# A minibinder on the strands and helices of LptC

The binder covers a surface of the bacterial LPS export ABC transporter periplasmic protein LptC made of two strand edges, a neighbouring helix and a largely hydrophobic sheet face. Its long strand pairs with both edges, while its two helices lie against the target's helix, sheet and loops.

Target sequence: MRRMHAQSERFDHEGWMDAWTELDSAGFRYQVVAERGSDTVRNKVLRTLLKREQEMIATGDFGRGDLTPANYEFGAETSGPGERYISIKPKRKDVMLINGRIALSSDGDLLRVEGTVAKNPSFWTSEVNITRHYARVDGVRVPIATESLAKVKFVGRSRLNVRYEYETINGRSVKTAAAPAPAALLPASVR

Starting binder: MLSLRYRIYISLSAKSPKVLSFIVFFVEKAEEGDDDDDDEEAEDFVLLLQYILSRFSDAARRSQ

Predicted starting complex, target first:
């Protein structure tokens, strides 16, 4: 029943980390709540990423990966069931830009950004696929999940996946719409 | 000024120990803080991982 594990395809090194995070004008702060799996993944990769996120916010490199005309050419619109798609083409090779498309709801809300990274981070990385899912929570467009797959020549693939569950936005308590999990698992206050 | 409190769930999986070693190599190289120009790939690699981790903040900052 668990859709997340690939039983026919062994991933020998998997690690998970859950953290409470705060992001505001004072920066990014985090507290690890739970962790499982590979010591190497948790201690050498995931902790380092959280530490660097705290440091990176202070640098102020804002706008580099934004969905704006400064970074992208927005192309032809196409339609699917209940969705609209607009192609996006990066204006430069950058690991923070996506060659692919955005998906919009019928009301024009951003639902997803999906495609391949505009610049492979190394010669041995043949392709990086990213899908980021968005929702509007308390009027604010925020990511709710990111899925990524990197293909490394001759040695295999890796996935880095992220989910985000919001507690407050601009000081106000919010109830994130249920993850795909059954609604019966939600607190009664979600009604 | 956007203010968020949220729970983040991060998972990383690697198909083989060689893929994991590849990831660790670049992450550790970026953390050494050297001024070596050979580190461009390591910096790009870590920037990509951070972009995956925190992309929402770019979108949130632009929503006005």
């Amino acid at each position: 029943m668990r859709r997340m594990h690939a039983q026919s395809e062994r991933f020998d090194h998997e690690g998970w980390m859950d953290a409470w995070t705060e992001l505001d004008s004072a920066g990014f702060r985090y507290q690890v709540v739970a962790e499982r799996g590979s010591d190497t993944v948790r201690n050498k990769v995931l902790r380092t990423l959280l530490k660097r996120e705290q440091e990176m916010i202070a640098t102020g490199d804002f706008g580099r990966g934004d969905l704006t005309p400064a970074n992208y050419e927005f192309g032809a619109e196409t339609s699917g069931p209940g969705e609209r798609y607009i192609s996006i083409k990066p204006k430069r090779k950058d690991v923070m830009l996506i060659n692919g498309r955005i998906a919009l709801s019928s009301d024009g809300d951003l639902l997803r950004v999906e495609g391949t990274v505009a610049k492979n981070p190394s010669f041995w990385t043949s392709e990086v696929n990213i899908t980021r899912h968005y929702a509007r929570v308390d009027g604010v467009r925020v990511p709710i999940a990111t899925e990524s797959l990197a293909k490394v020549k001759f040695v295999g693939r890796s996935r880095l996946n992220v989910r985000y569950e919001y507690e407050t936005i601009n000081g106000r308590s919010v109830k994130t719409a249920a993850a795909p999990a059954p609604a019966a698992l939600l607190p009664a206050s979600v009604r | 000024m956007l203010s968020l409190r949220y729970r983040i769930y991060i998972s990383l999986s690697a198909k083989s120990p060689k893929v994991l070693s590849f990831i660790v190599f670049f992450v550790e190289k970026a953390e050494e803080g050297d001024d070596d120009d050979d580190d461009e790939e390591a910096e790009d690699f870590v920037l990509l991982l951070q972009y995956i981790l925190s992309r929402f903040s770019d979108a949130a900052r632009r929503s006005q």

The structures and binding effects described here are all computational predictions, not measurements. Each mutant is built on the working design, the best so far, and its mutations are carried forward only if it ranks higher.

## The strand and both helices

The predicted affinity of Y9S+L53I+R55P comes out even with the starting design. On the binder's strand, Ser9 trades tyrosine's packing for a hydrogen bond to target Asp18, keeping the backbone pairing. Ile53 repeats leucine's contacts, and Pro55 exchanges a salt bridge to target Asp66 for packing on Pro143 and Tyr164.

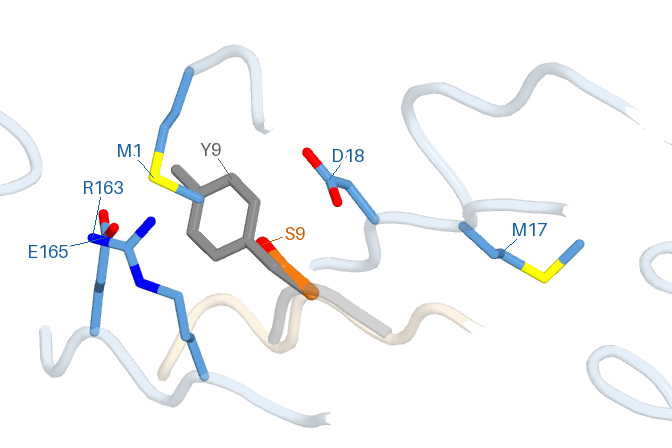
Y9S beside target Asp18, Arg163 and Glu165, with the old side chain gray, the new one orange and target residues blue. In every panel, a dashed line is a polar contact in that particular model; the text goes by what most predictions agree on, which may be fewer bonds.

Per the model, L20R+A30L+E41P+L47Q probably impairs recognition severely. Arg20, in the binder's first helix, loses leucine's packing on target His13 and Thr40 and brings a charge against Val41. Pro41, lacking a backbone NH, could also disturb the second helix.

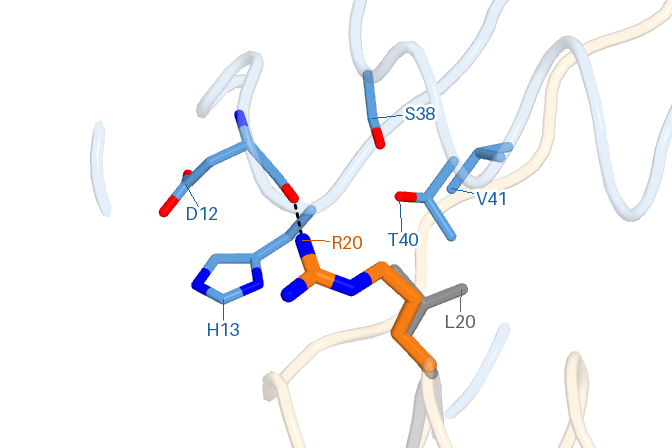
L20R near target His13, Thr40 and Val41.

Next comes L12R+D44E+I52Y, and predicted binding is greatly diminished. No reliable pose emerges. Binder Leu12 had rested on target Val41 and Leu160, and Ile52 among Ile130, Thr146, Ser148 and Leu160, so a buried charge and an oversized ring are plausible culprits.

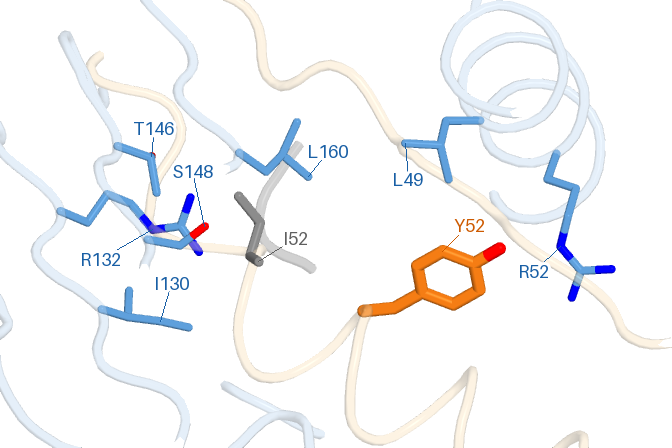
I52Y laid onto the earlier design's pose, among target Ile130, Thr146, Ser148 and Leu160.

For L4F+A30T+E41D+R55K, computed binding is worse. Binder Phe4 newly reaches target Val140 and Val142, but Asp41 drops a hydrogen bond to the target's Phe123 backbone. The target's Asp66, Lys51 and Arg52 also lose their salt bridges to binder positions 55 and 31, which may outweigh the added packing.

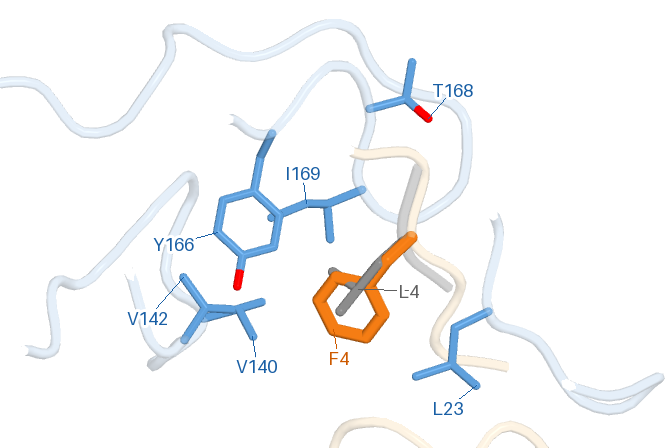
L4F near target Val140, Val142, Tyr166 and Ile169.

## Along the paired strand

The modelled affinity of S13K+K15E+R55P comes out ahead, making this the working design. Binder Lys15 sat beside target Arg157, like charge against like, and Glu15 turns that into a salt bridge. Lys13 adds another with target Glu14. Since Pro55 also appeared in a neutral mutant, the charge matching is the likelier cause.

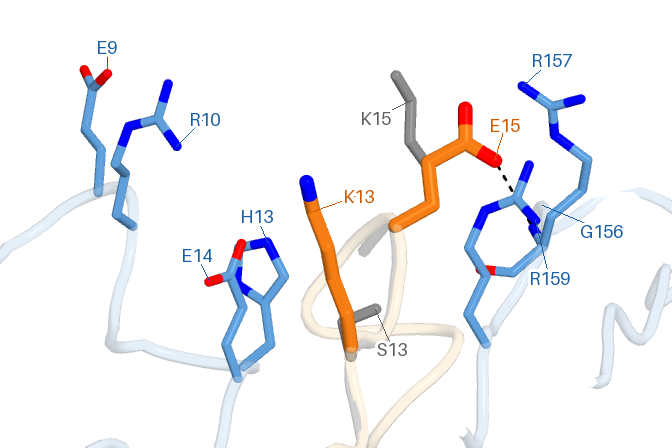
S13K and K15E with target Glu14, Arg157 and Arg159.

Y9V+K13L+L47F+L49N is predicted to impair recognition badly. Binder Val9 keeps only its backbone pairing, and Leu13 forfeits the salt bridge to target Glu14. In the second helix, Asn49 loses target Leu160 and puts a polar amide in hydrophobic surroundings, perhaps the costliest change.

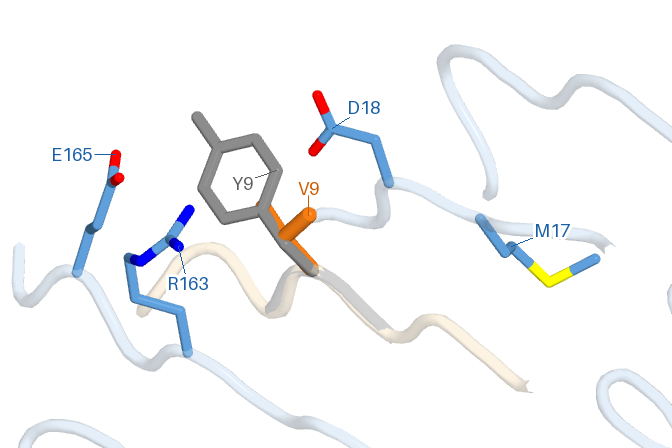
Y9V beside target Asp18, Arg163 and Glu165.

With R7E+I10Q+S11A+L53R, expected binding falls sharply. The model cannot place this mutant reliably, so I can only reason from the old contacts. Binder Glu7 would face target Asp18, arginine's former salt-bridge partner, while Gln10 and Arg53 would bring polar groups against target Leu46, Leu50 and Leu49.

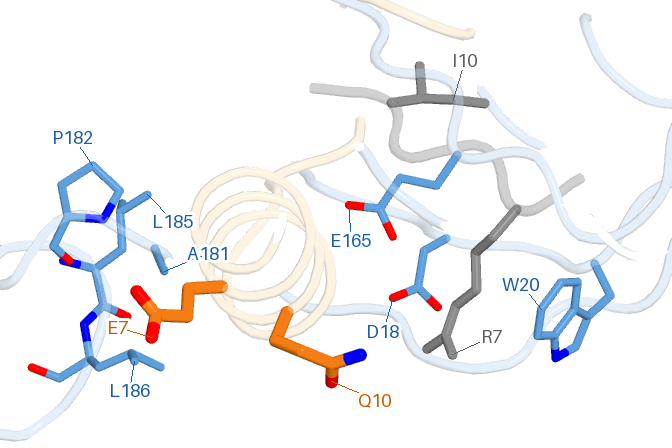
R7E and I10Q laid onto the earlier design's pose, with target Asp18, Trp20 and Glu165.

I8Q+D44G+F45H+L48G is judged a far worse binder in the prediction. Binder Gln8 hydrogen-bonds to target Thr21 but gives up packing on Ala19 and Val162. The second-helix mutations strip away contacts with target Val95, Lys119, Pro121 and Val128, and the glycines probably weaken the helix itself.

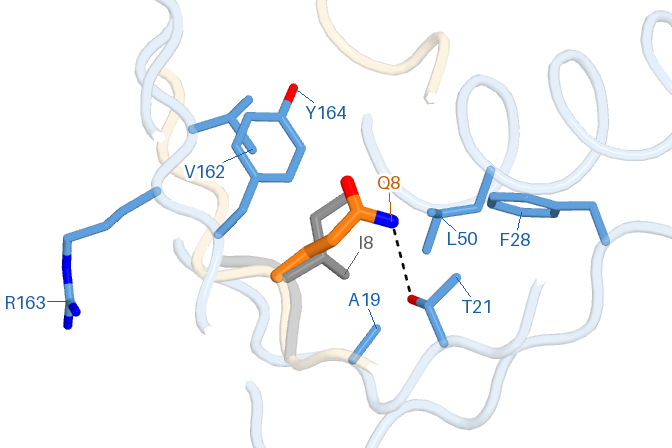
I8Q among target Ala19, Thr21, Val162 and Tyr164.

In computed affinity, L2T+Y6H+S11Y+K18M comes out behind. Binder His6 gains a side-chain hydrogen bond to target Thr21 but no longer packs on Tyr164. Tyr11 adds contacts with target Glu14, so the contacts alone do not clearly explain the decline.

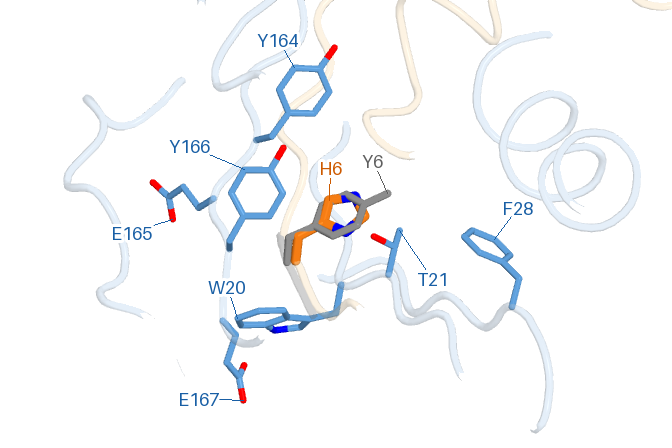
Y6H near target Thr21, Tyr164 and Tyr166.

## The sheet face and the far end of the strand

The model suggests that Y9E+L20S+I52Y greatly impairs recognition. Binder Tyr52 stays on target Ile130 and Thr146 but loses Ser148 and Leu160, as though the ring cannot settle where isoleucine did. Ser20 no longer reaches target Thr40 and Val41, and Glu9 adds negative charge near target Asp18 and Glu165.

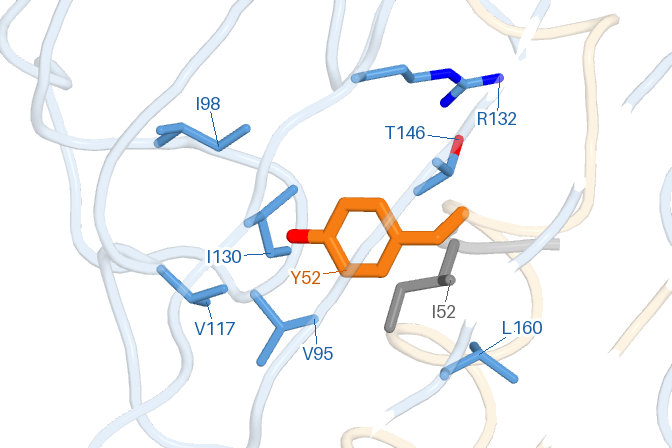
I52Y near target Ile130, Thr146 and Leu160.

Turning to L4R+V27L+L47I+I52T, predicted binding is diminished. Binder Thr52, smaller and more polar than isoleucine, loses target Ile130 and Ser148, and Arg4 gives up packing on Tyr166 and Ile169. Leu27's new contact with target Val45 apparently does not compensate.

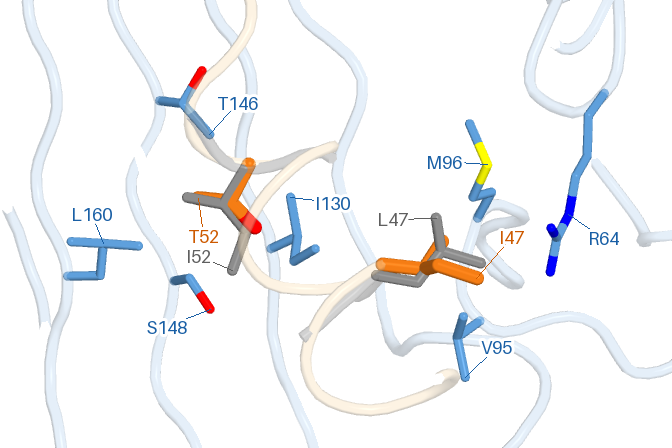
I52T and L47I with target Arg64, Met96, Ile130 and Thr146.

For K13S+P17E+L47R+F56L, modelled binding is about equivalent. Binder Ser13 gives up the salt bridge to target Glu14, hinting that Glu15 mattered more in the earlier gain. Arg47 leaves a hydrophobic patch for a salt bridge with target Asp61, though it lies near the like-charged Arg64.

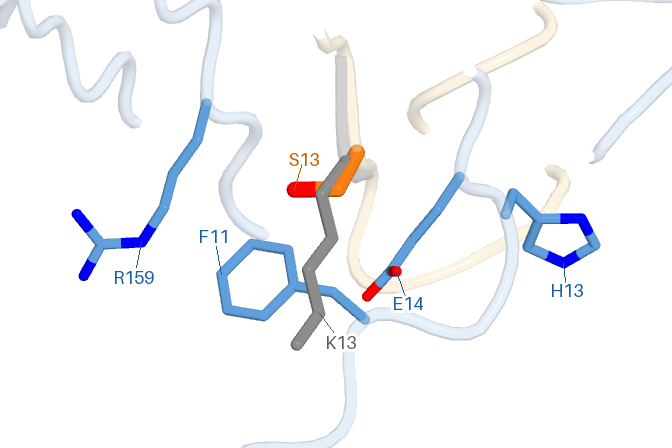
K13S beside target Phe11, Glu14 and Arg159.

The expected affinity of L12T+Q50H+S57H comes out behind. Binder Thr12 keeps its strand pairing and touches target Leu46, but loses Val41 and Val45, suggesting that leucine's reach matters. His50 and His57 also shed hydrogen bonds, to the target helix's backbone and Arg132 respectively.

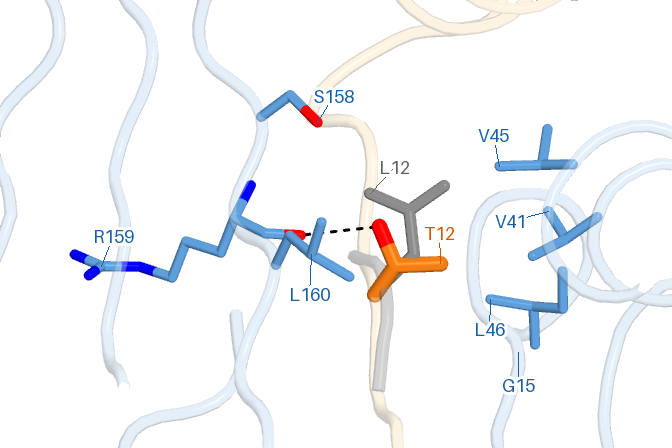
L12T among target Val41, Val45, Leu46 and Leu160.

## The second helix and the chain ends

By prediction, S3V+L4K+Y51W+R61N probably leaves recognition intact. The binder's larger Trp51 adds packing on target Ile98 and Arg132, while Val3 loses hydrogen bonds to Asn170 and Lys4 keeps only backbone pairing. Gains and losses may cancel, or these positions may simply be tolerant.

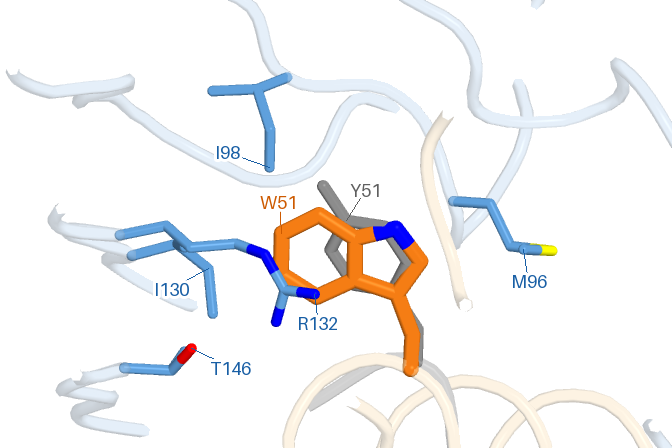
Y51W against target Met96, Ile98, Ile130 and Arg132.

With R5N+K13R+I52T, computed binding is weakened. Binder Asn5 loses arginine's salt bridges to target Glu22 and Glu167 and its packing on Trp20. Arg13 fails to keep the salt bridge to target Glu14, and Thr52 again lets go of Ile130.

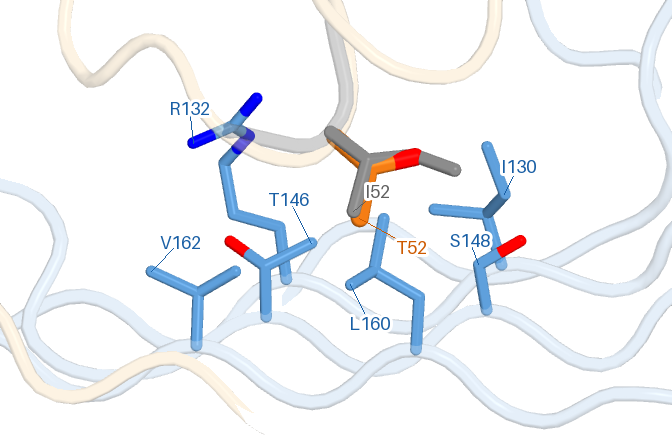
I52T near target Ile130, Thr146, Ser148 and Leu160.

Against the working design, E31Y+L48K+L49E is predicted to bind far worse. Binder Lys48 loses target Val95, Pro121 and Val128 and lies against Val117 and Ile130, while Glu49 loses Leu160. Burying charges there is probably expensive, and Tyr31 also gives up the salt bridge to target Arg52.

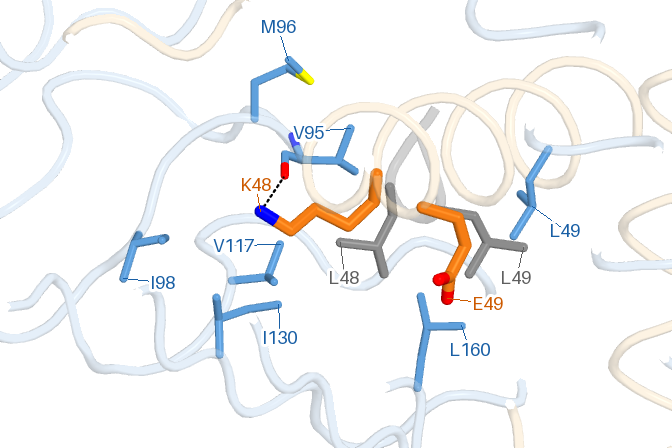
L48K and L49E near target Val95, Val117, Ile130 and Leu160.

The modelled affinity of Y9S+F22L+F26M comes out even. Binder Ser9 again hydrogen-bonds to target Asp18, which may offset the missing ring. In the first helix, Leu22 and Met26 both pack on target Trp124, so aromatic side chains seem optional there.

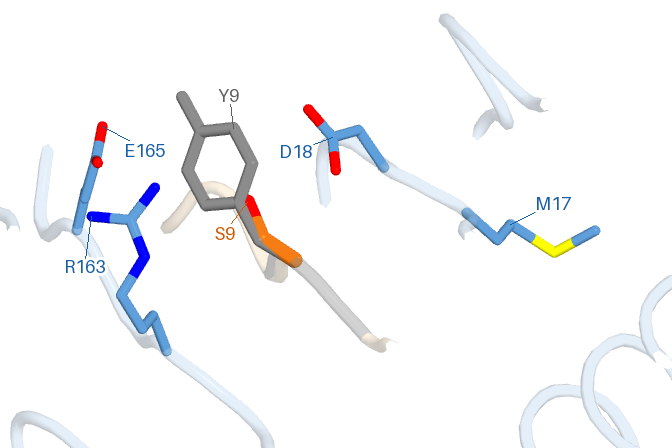
Y9S beside target Asp18, Arg163 and Glu165.

Per the model, D44R+L47E+A59G+R61L probably enhances recognition, and it becomes the working design. Binder Glu47 forms a salt bridge with target Arg64 while still packing on Met96. In the tail, Leu61 packs on target Val142 and Pro143, Gly59's backbone bonds to Asp66, and Asp58 pairs with Leu67. These gains seem to outweigh Arg44 trading a salt bridge with target Lys119 for like-charge proximity, though no mutation is tested alone.

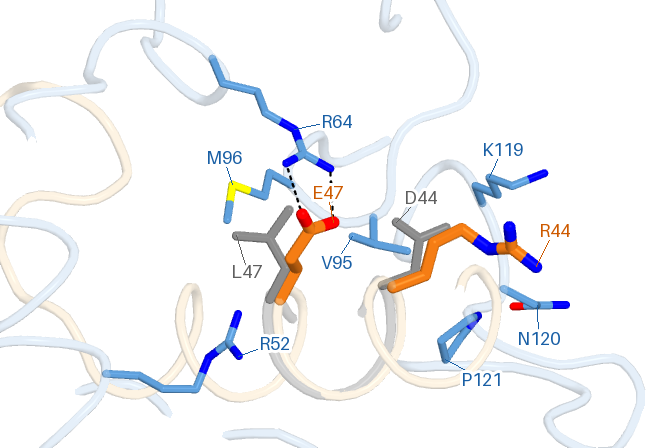
D44R and L47E with target Arg64, Met96, Lys119 and Pro121.

## What this surface wants

The best design overall carries S13K+K15E+D44R+L47E+R55P+A59G+R61L. It has a confidently modelled interface and is predicted to bind better than the start.

Its sequence: MLSLRYRIYISLKAESPKVLSFIVFFVEKAEEGDDDDDDEEAERFVELLQYILSPFSDGALRSQ

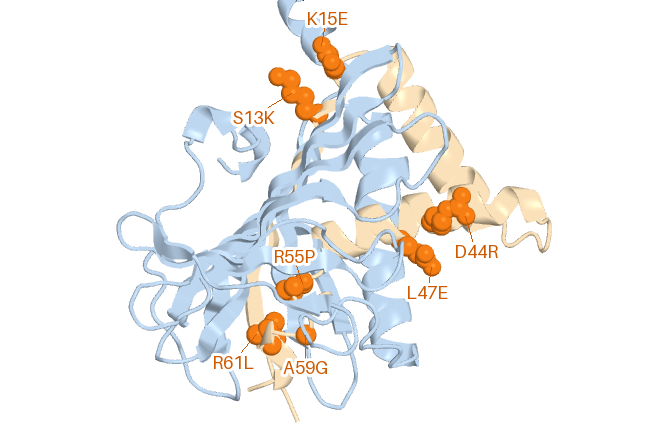
The final complex, with the target pale blue, the binder pale orange and side chains that differ from the start as orange spheres.

Since the mutations came in groups, each preference is an inference. The predictions favor a binder strand paired on both edges, with Tyr6, Ile8, Ile10 and Leu12 supplying hydrophobic packing. They favor aliphatic residues at binder positions 20, 48, 49 and 53, and isoleucine at 52, where tyrosine seems too large and threonine too small or polar.

Around that core, the model prefers complementary charges: binder Arg5 for target Glu22 and Glu167, Arg7 for Asp18, Glu15 for Arg157, Glu31 for Arg52, and Glu47 for Arg64. A tail with leucine at 61, lying on target Val142 and Pro143, may add to this. Binder position 9 accepts serine, and 13, 22, 26 and 51 allow some variation. The changes to avoid, on these predictions, are charged or polar groups in the hydrophobic core and glycines in the second helix.